Side-chain changes in a minibinder designed against a Nocardia PadR family regulator

The target was a PadR family transcriptional regulator from Nocardia, possibly a single domain of the full protein. The site spanned helices, strands and loops, and the binder was a helical protein of 73 residues. All structures and outcomes described here were computed, and none was measured.

Target sequence: MGARKDDWVKLELLLLGVLGRRPSTGYELKKYFDTRGRSLRANTQMSQVYRALNKMTEEGWVRFEVDPRPGPQDAKTYYVTPEGMTVLQDWLSSPYNPPEWFTEREFVARLSFAGFMTEEQVVRLIDTEVAARRAQVARDRGRDRTLAPELPSSTPFPFDAELGGAIDQRLFQWGSAGIIKYVERLEELRADIVSGRLRAEAVESGRAAASSRSS

Starting binder sequence: SNEEKMRRLAEILKGSGLSPEAQAAAMRKFSAILEDESIAADRAMHEFMAITKAEGTEEEMDRIVEEMERLAQ

Modelled complex:
Amino acid sequence: MGARKDDWVKLELLLLGVLGRRPSTGYELKKYFDTRGRSLRANTQMSQVYRALNKMTEEGWVRFEVDPRPGPQDAKTYYVTPEGMTVLQDWLSSPYNPPEWFTEREFVARLSFAGFMTEEQVVRLIDTEVAARRAQVARDRGRDRTLAPELPSSTPFPFDAELGGAIDQRLFQWGSAGIIKYVERLEELRADIVSGRLRAEAVESGRAAASSRSS
Amino acid sequence: SNEEKMRRLAEILKGSGLSPEAQAAAMRKFSAILEDESIAADRAMHEFMAITKAEGTEEEMDRIVEEMERLAQ
Repeated sequence: MGARKDDWVKLELLLLGVLGRRPSTGYELKKYFDTRGRSLRANTQMSQVYRALNKMTEEGWVRFEVDPRPGPQDAKTYYVTPEGMTVLQDWLSSPYNPPEWFTEREFVARLSFAGFMTEEQVVRLIDTEVAARRAQVARDRGRDRTLAPELPSSTPFPFDAELGGAIDQRLFQWGSAGIIKYVERLEELRADIVSGRLRAEAVESGRAAASSRSS
Repeated sequence: SNEEKMRRLAEILKGSGLSPEAQAAAMRKFSAILEDESIAADRAMHEFMAITKAEGTEEEMDRIVEEMERLAQ
């Protein structure tokens, strides 16, 4: 039995999170959901993205700028407004209620926007999910998979780029995994957050990349 | 091949009930998608949506967009 519609995060919230990290066109957003963001919402149709952006513009959650380069048609780059960021942050701070069965788009979606959360919020989110998956493991098992590389962030809002980027990279590396391996990965992530190792890895990776580019 | 995919979409469009203007916009959009031209694809999608909204053919546009995504795989 597939996931019911009410188990899915609203597209508007996902768009706020993605746009909050990086202003984008509707095409770039669709491409994101077809590749790196596939775990957040599979089978997102292109027209759904564009209609959601229009609705969010009307609600004042996003705004756009027209690409200034000459061309036969206007392209629109969308930006999250302060009101839109409040909507996103209200959702991220709201209680997370894990499903009984592992189907979890919401957990991954919230975690993928960890840069807008505190470490305490992220740890609590992880602990809640781990408890739910351990209960499920008493019943069932699962498998791994792999996703495409991340895009860099560009945001005027307060954003913990070290924490957010490090977590996003971990989600990308996982792919399809068994529930047991999933729990092991979450426990490892939690430990790396609280010990400071996760941030240390992010700094070292950024330093190594900068040294390679300047050599 | 991209040329084969374009021919397949053109055949689907002939049976669609979309105006010639809407069909041309659909072909421009699909071409931009196949070439991964981000700005052109975004412009073409806005154009396609505007034409089909003005003509009252948004449901047919949704069907065509779904076919584009299937063909592009």

The site included target Tyr27, Lys30, Met46, Ser47, Tyr50 and Arg51 in helices, and a loop and strand running from Asp67 to Lys76. Each change was made in the binder and compared with the baseline, the best design up to that point.

Trial 1 tested Met49Gln in helix 3, which was predicted to be deleterious. Met49 had packed against target Tyr50, whereas the variant could not be placed with confidence. A polar amide probably suited that aromatic ring less well than methionine did.

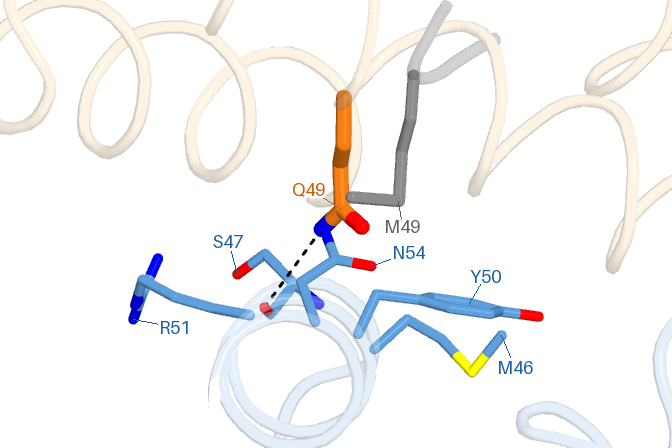
Met49Gln near target Tyr50, Arg51 and Asn54, with the old side chain gray, the new one orange and target residues blue. These views use one predicted model apiece and draw its polar contacts as dashes; the discussion ignores those that don't recur across predictions.

In trial 2, Arg43Glu in helix 3 was disfavored by the calculation. The arginine had formed a salt bridge with target Asp67, hydrogen-bonded to the backbone of Arg69 and Gln73, and rested against Gln73, Asp74 and Ala75. No reliable complex emerged with glutamate, plausibly because the nearby aspartates repelled it.

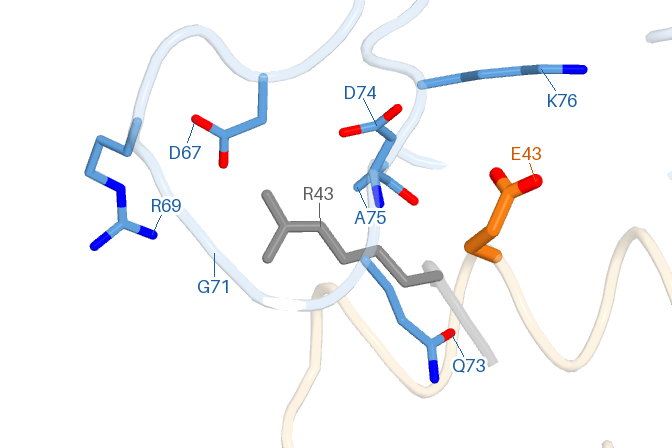
Arg43Glu beside target Asp67, Arg69, Gln73 and Asp74.

Val65Leu in helix 4, the change in trial 3, was predicted to weaken binding. Val65 had only grazed target Met46 and Ser47, and the variant's position was uncertain, so the contacts offered no explanation.

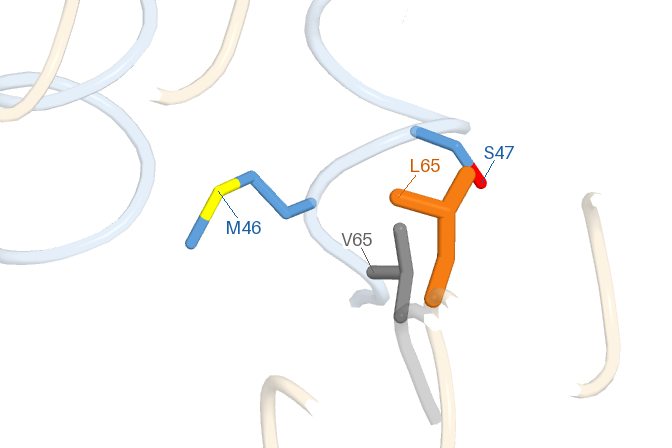
Val65Leu near target Met46 and Ser47, with the variant overlaid on the earlier pose.

Trial 4 combined Ser38Val in helix 3 with Val65Leu, and this design was predicted to bind more tightly. Ser38 had packed on target Tyr27 and hydrogen-bonded to Glu28; valine gave up the bond and packed against both. Leu65 settled against target Ser47, and binder Glu66 gained contact with Gln45. Since Val65Leu alone had been disfavored, Val38 appeared to make the difference, perhaps by offering more nonpolar surface beside Tyr27, although it was not tested without Leu65. Both changes entered the baseline.

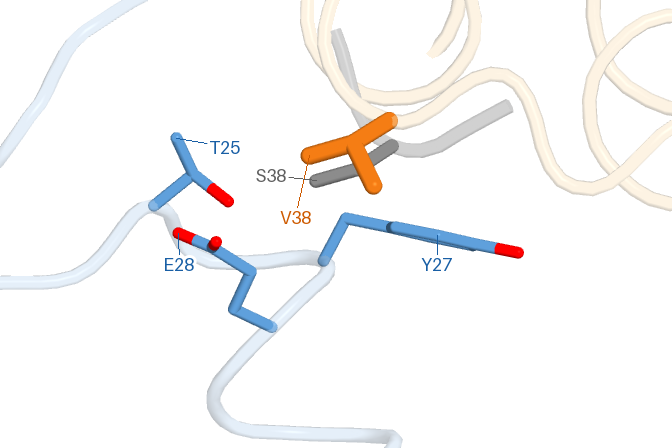
Ser38Val beside target Thr25, Tyr27 and Glu28.

Trial 5 introduced Asp42Leu in helix 3 and was predicted to be strongly deleterious. Asp42 had hydrogen-bonded to target Tyr50 and the backbone of Gly26 and Lys76, while nestling against Thr25, Tyr50 and Ala75. Leucine is similar in size but cannot form those bonds, which probably explained why no dependable pose was found.

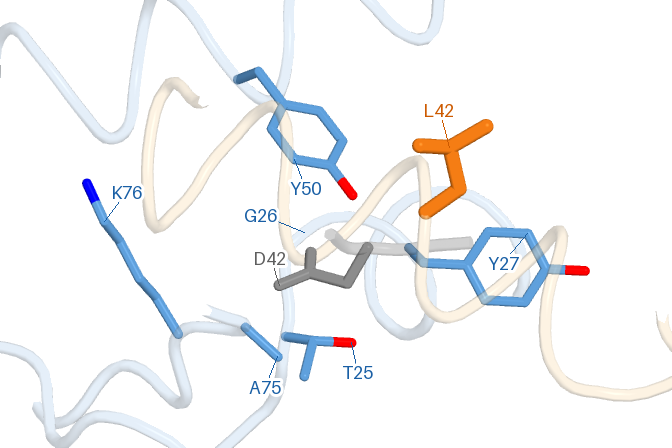
Asp42Leu among target Gly26, Tyr50 and Lys76, with the variant overlaid on the earlier pose.

Ser1Gly, at the binder's amino terminus, was predicted to be neutral in trial 6. Neither residue made lasting contact with the target, and the baseline kept serine.

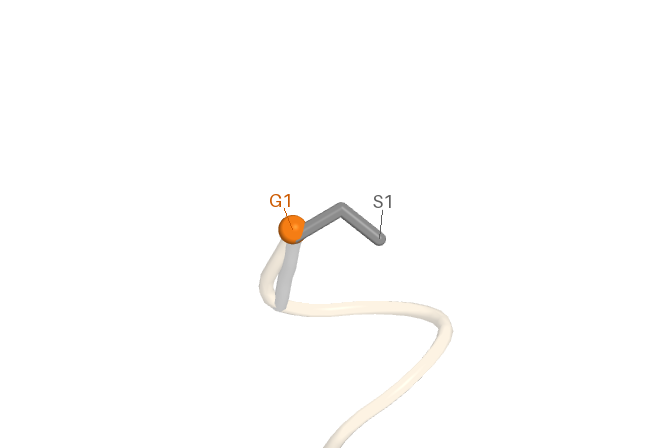
Ser1Gly, with the old binder overlaid on the new pose and no target residue near enough to draw.

In trial 7, Met49Val was strongly disfavored by the calculation. Methionine had lain against target Tyr50, and with valine the binding mode became uncertain. Together with the glutamine result, this suggested that the position needed both length and nonpolar character.

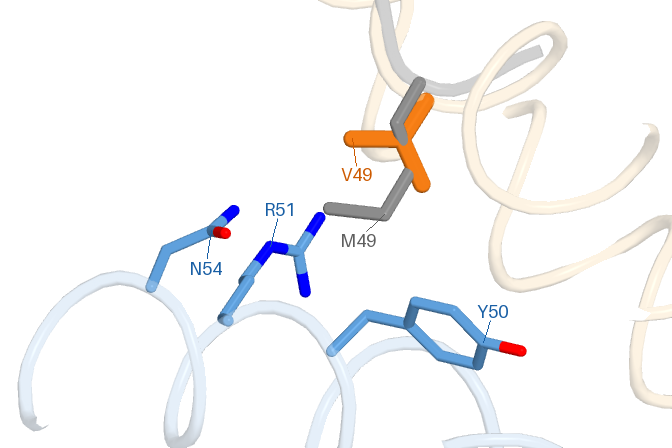
Met49Val near target Tyr50, Arg51 and Asn54.

Trial 8 paired Ala41Ser with Asp42Ala in helix 3, giving a design predicted to bind far more weakly. Ala41 had packed against target Tyr27, and the variant had no well-defined placement. Losing the aspartate's hydrogen bonds was a likely cause, but the added hydroxyl at position 41 could also have contributed.

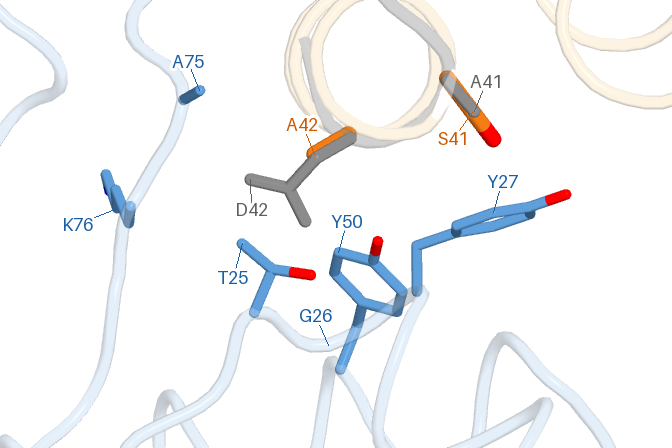
Ala41Ser and Asp42Ala near target Gly26, Tyr27, Tyr50 and Lys76, with the variant overlaid on the earlier pose.

Ile33Phe in helix 2 and Glu69Ala in helix 4 were together predicted to be strongly deleterious in trial 9. Ile33 had brushed target Tyr27 and Met46, while Glu69 had formed a salt bridge with Lys30 despite lying near the like-charged Asp34. The variant was not confidently placed. Crowding by the new ring, loss of the salt bridge, or both might have been responsible.

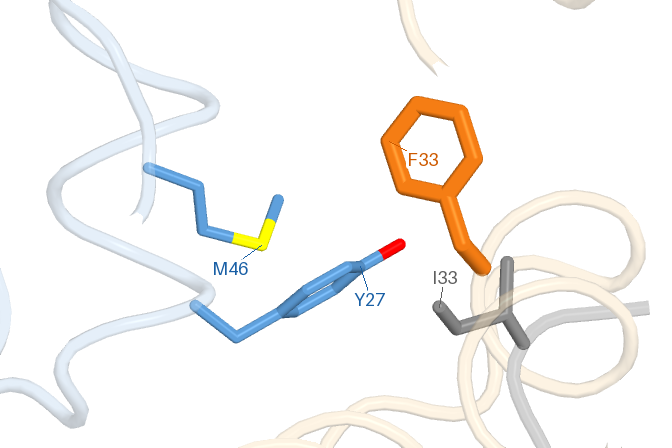
Ile33Phe beside target Tyr27 and Met46.

Trial 10 combined Arg43Met with Met61Leu in helix 4, and the pair was predicted to be neutral. Met43 lacked the arginine's salt bridge to target Asp67 and its hydrogen bonds to the loop backbone, but packed against Arg69, Gly71 and Ala75. Leu61, like methionine, only skimmed Ser47 and Arg51. Binder Glu47 gained contact with target Pro72, and binder Glu66 lost contact with Gln45. The loop thus seemed to tolerate an uncharged side chain, with packing perhaps offsetting the lost bonds. Neither change was retained.

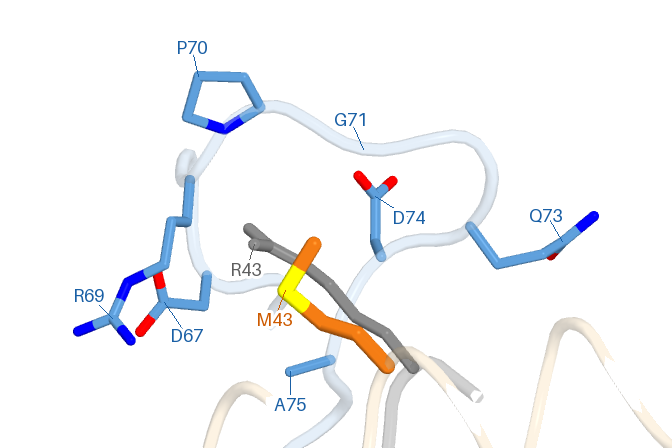
Arg43Met beside target Asp67, Arg69, Gly71 and Ala75.

In trial 11, Glu37Asp in the loop before helix 3 was also predicted to be neutral. Glutamate had made no persistent contact, and aspartate came only lightly against target Arg69. Binder Asp36 lost its hydrogen bond to Tyr27, and Glu66 its packing on Gln45, at no evident cost. The baseline was unchanged.

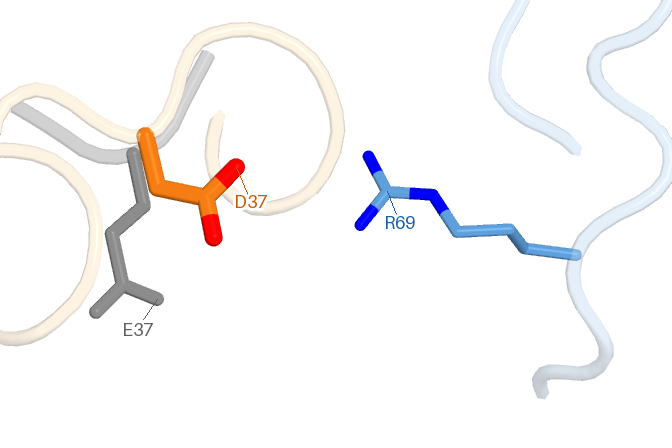
Glu37Asp near target Arg69.

Asp42Thr with Leu65Ala, tested in trial 12, was strongly disfavored by the calculation. No trustworthy arrangement of the complex was obtained. Threonine's hydroxyl probably could not replace the carboxylate's hydrogen bonds, and alanine removed most of the side chain that had met target Ser47; the two effects could not be separated.

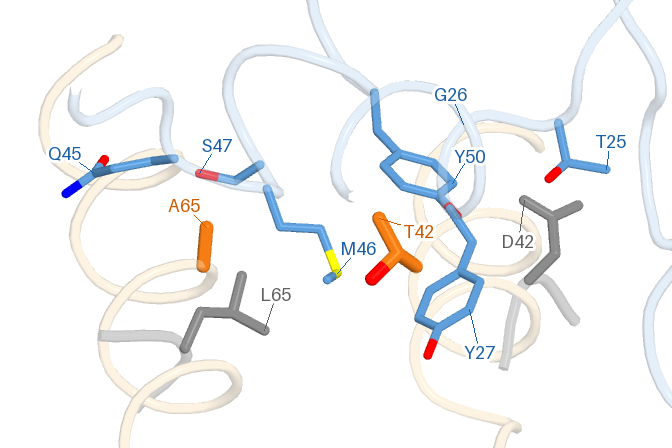
Asp42Thr and Leu65Ala near target Gly26, Ser47 and Tyr50, with the variant overlaid on the earlier pose.

Trial 13 tested Lys29Leu in helix 2, which was predicted to be strongly beneficial. Lys29 had packed against target Met46, yet leucine made no consistent target contact. Binder Ile33 now packed on Tyr27, while the hydrogen bonds from Asp36 to Tyr27 and from Arg43 to the Pro70 backbone were lost, as was the packing of Glu66 on Gln45. These shifts did not readily explain so large a gain. Leucine may have stabilized the binder's fold, or removed a charge unwelcome near Met46. This design became the baseline.

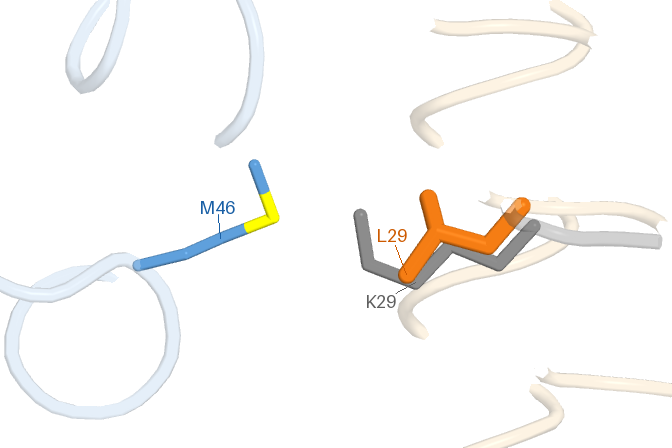
Lys29Leu near target Met46.

With Met45Ile in helix 3, the design in trial 14 was predicted to bind more weakly. Methionine had spanned target Met46, Ser47 and Tyr50, whereas isoleucine reached only Met46 and Tyr50. The shorter, branched side chain apparently covered this patch less completely.

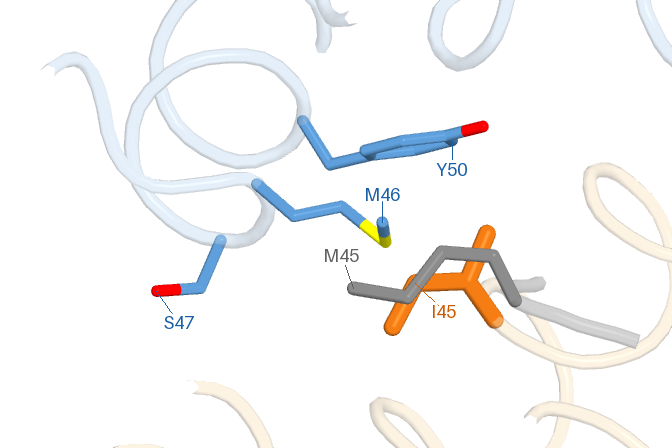
Met45Ile against target Met46, Ser47 and Tyr50.

In trial 15, Asp42Lys was predicted to be strongly deleterious. Like the other replacements at this position, it left the complex poorly defined. Lysine's long, positively charged side chain cannot accept hydrogen bonds, and was unlikely to reproduce the links to target Gly26, Tyr50 and Lys76.

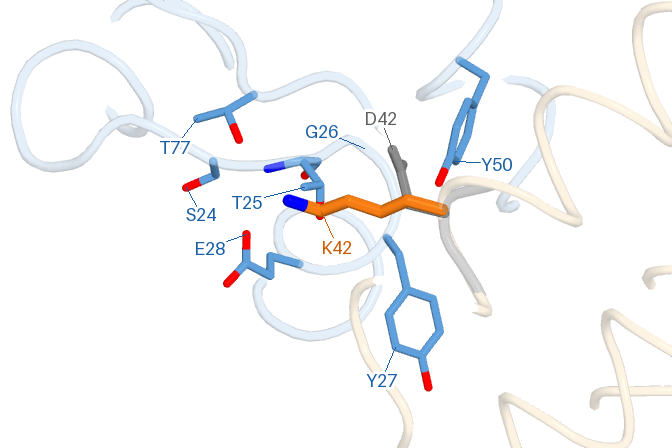
Asp42Lys near target Thr25, Gly26 and Tyr50, with the variant overlaid on the earlier pose.

Trial 16 combined Glu58Thr and Met61Arg in helix 4, and the calculation strongly disfavored the pair. Glu58 had formed a salt bridge with target Arg51, whereas threonine made no stable contact. Arg61 replaced a light contact with Ser47 and Arg51 by a positive charge close to Arg51. Binder Ile39 also lost its packing on Ala75, and Met45 on Ser47. Exchanging attraction for repulsion at Arg51 was a plausible cause, though neither change was tested alone.

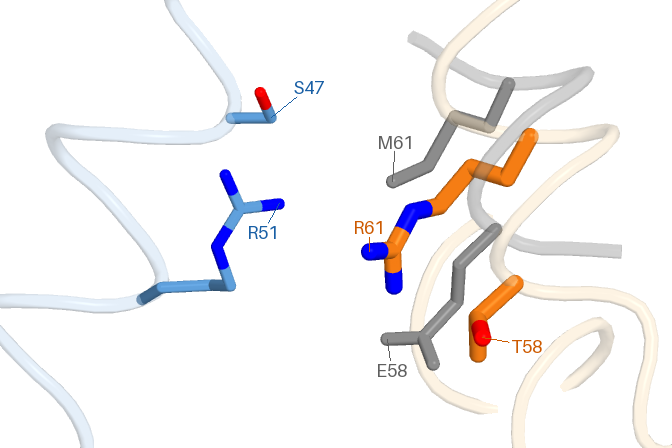
Glu58Thr and Met61Arg near target Ser47 and Arg51.

The best design overall came from trial 13 and carried Lys29Leu, Ser38Val and Val65Leu. It had a confidently modelled interface and was predicted to bind much more tightly than the starting design.

Final binder sequence: SNEEKMRRLAEILKGSGLSPEAQAAAMRLFSAILEDEVIAADRAMHEFMAITKAEGTEEEMDRILEEMERLAQ

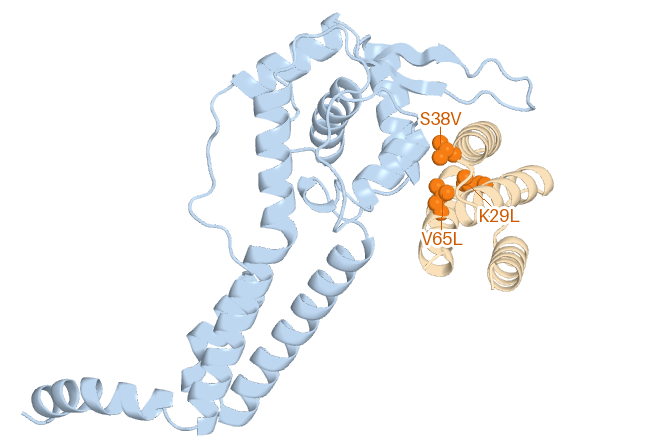
The final complex, with the target pale blue, the binder pale orange and side chains differing from the start as orange spheres.

Overall, the predictions favored an interface centered on binder helix 3. Aspartate at position 42 bonded to target Tyr50 and the Gly26 and Lys76 backbone, and every design replacing it was strongly disfavored. Long, flexible methionines at 45 and 49 suited the surface around target Tyr50, while Ile33, Val38 and Ala41 supplied nonpolar contact with Tyr27. Position 43 accommodated arginine or, alongside Met61Leu, methionine. Leucine was preferred to lysine at 29, despite making no steady contact, and leucine at 65 was favored only together with Val38. On helix 4, the favored design set acidic Glu58 and Asp62 against target Arg51, and Glu69 against Lys30, although their individual contributions were not isolated. The calculations argued against shorter, branched side chains at 45 and 49, a polar one at 49, a negative charge at 43 near target Asp67, and trading negative for positive charge beside target Arg51.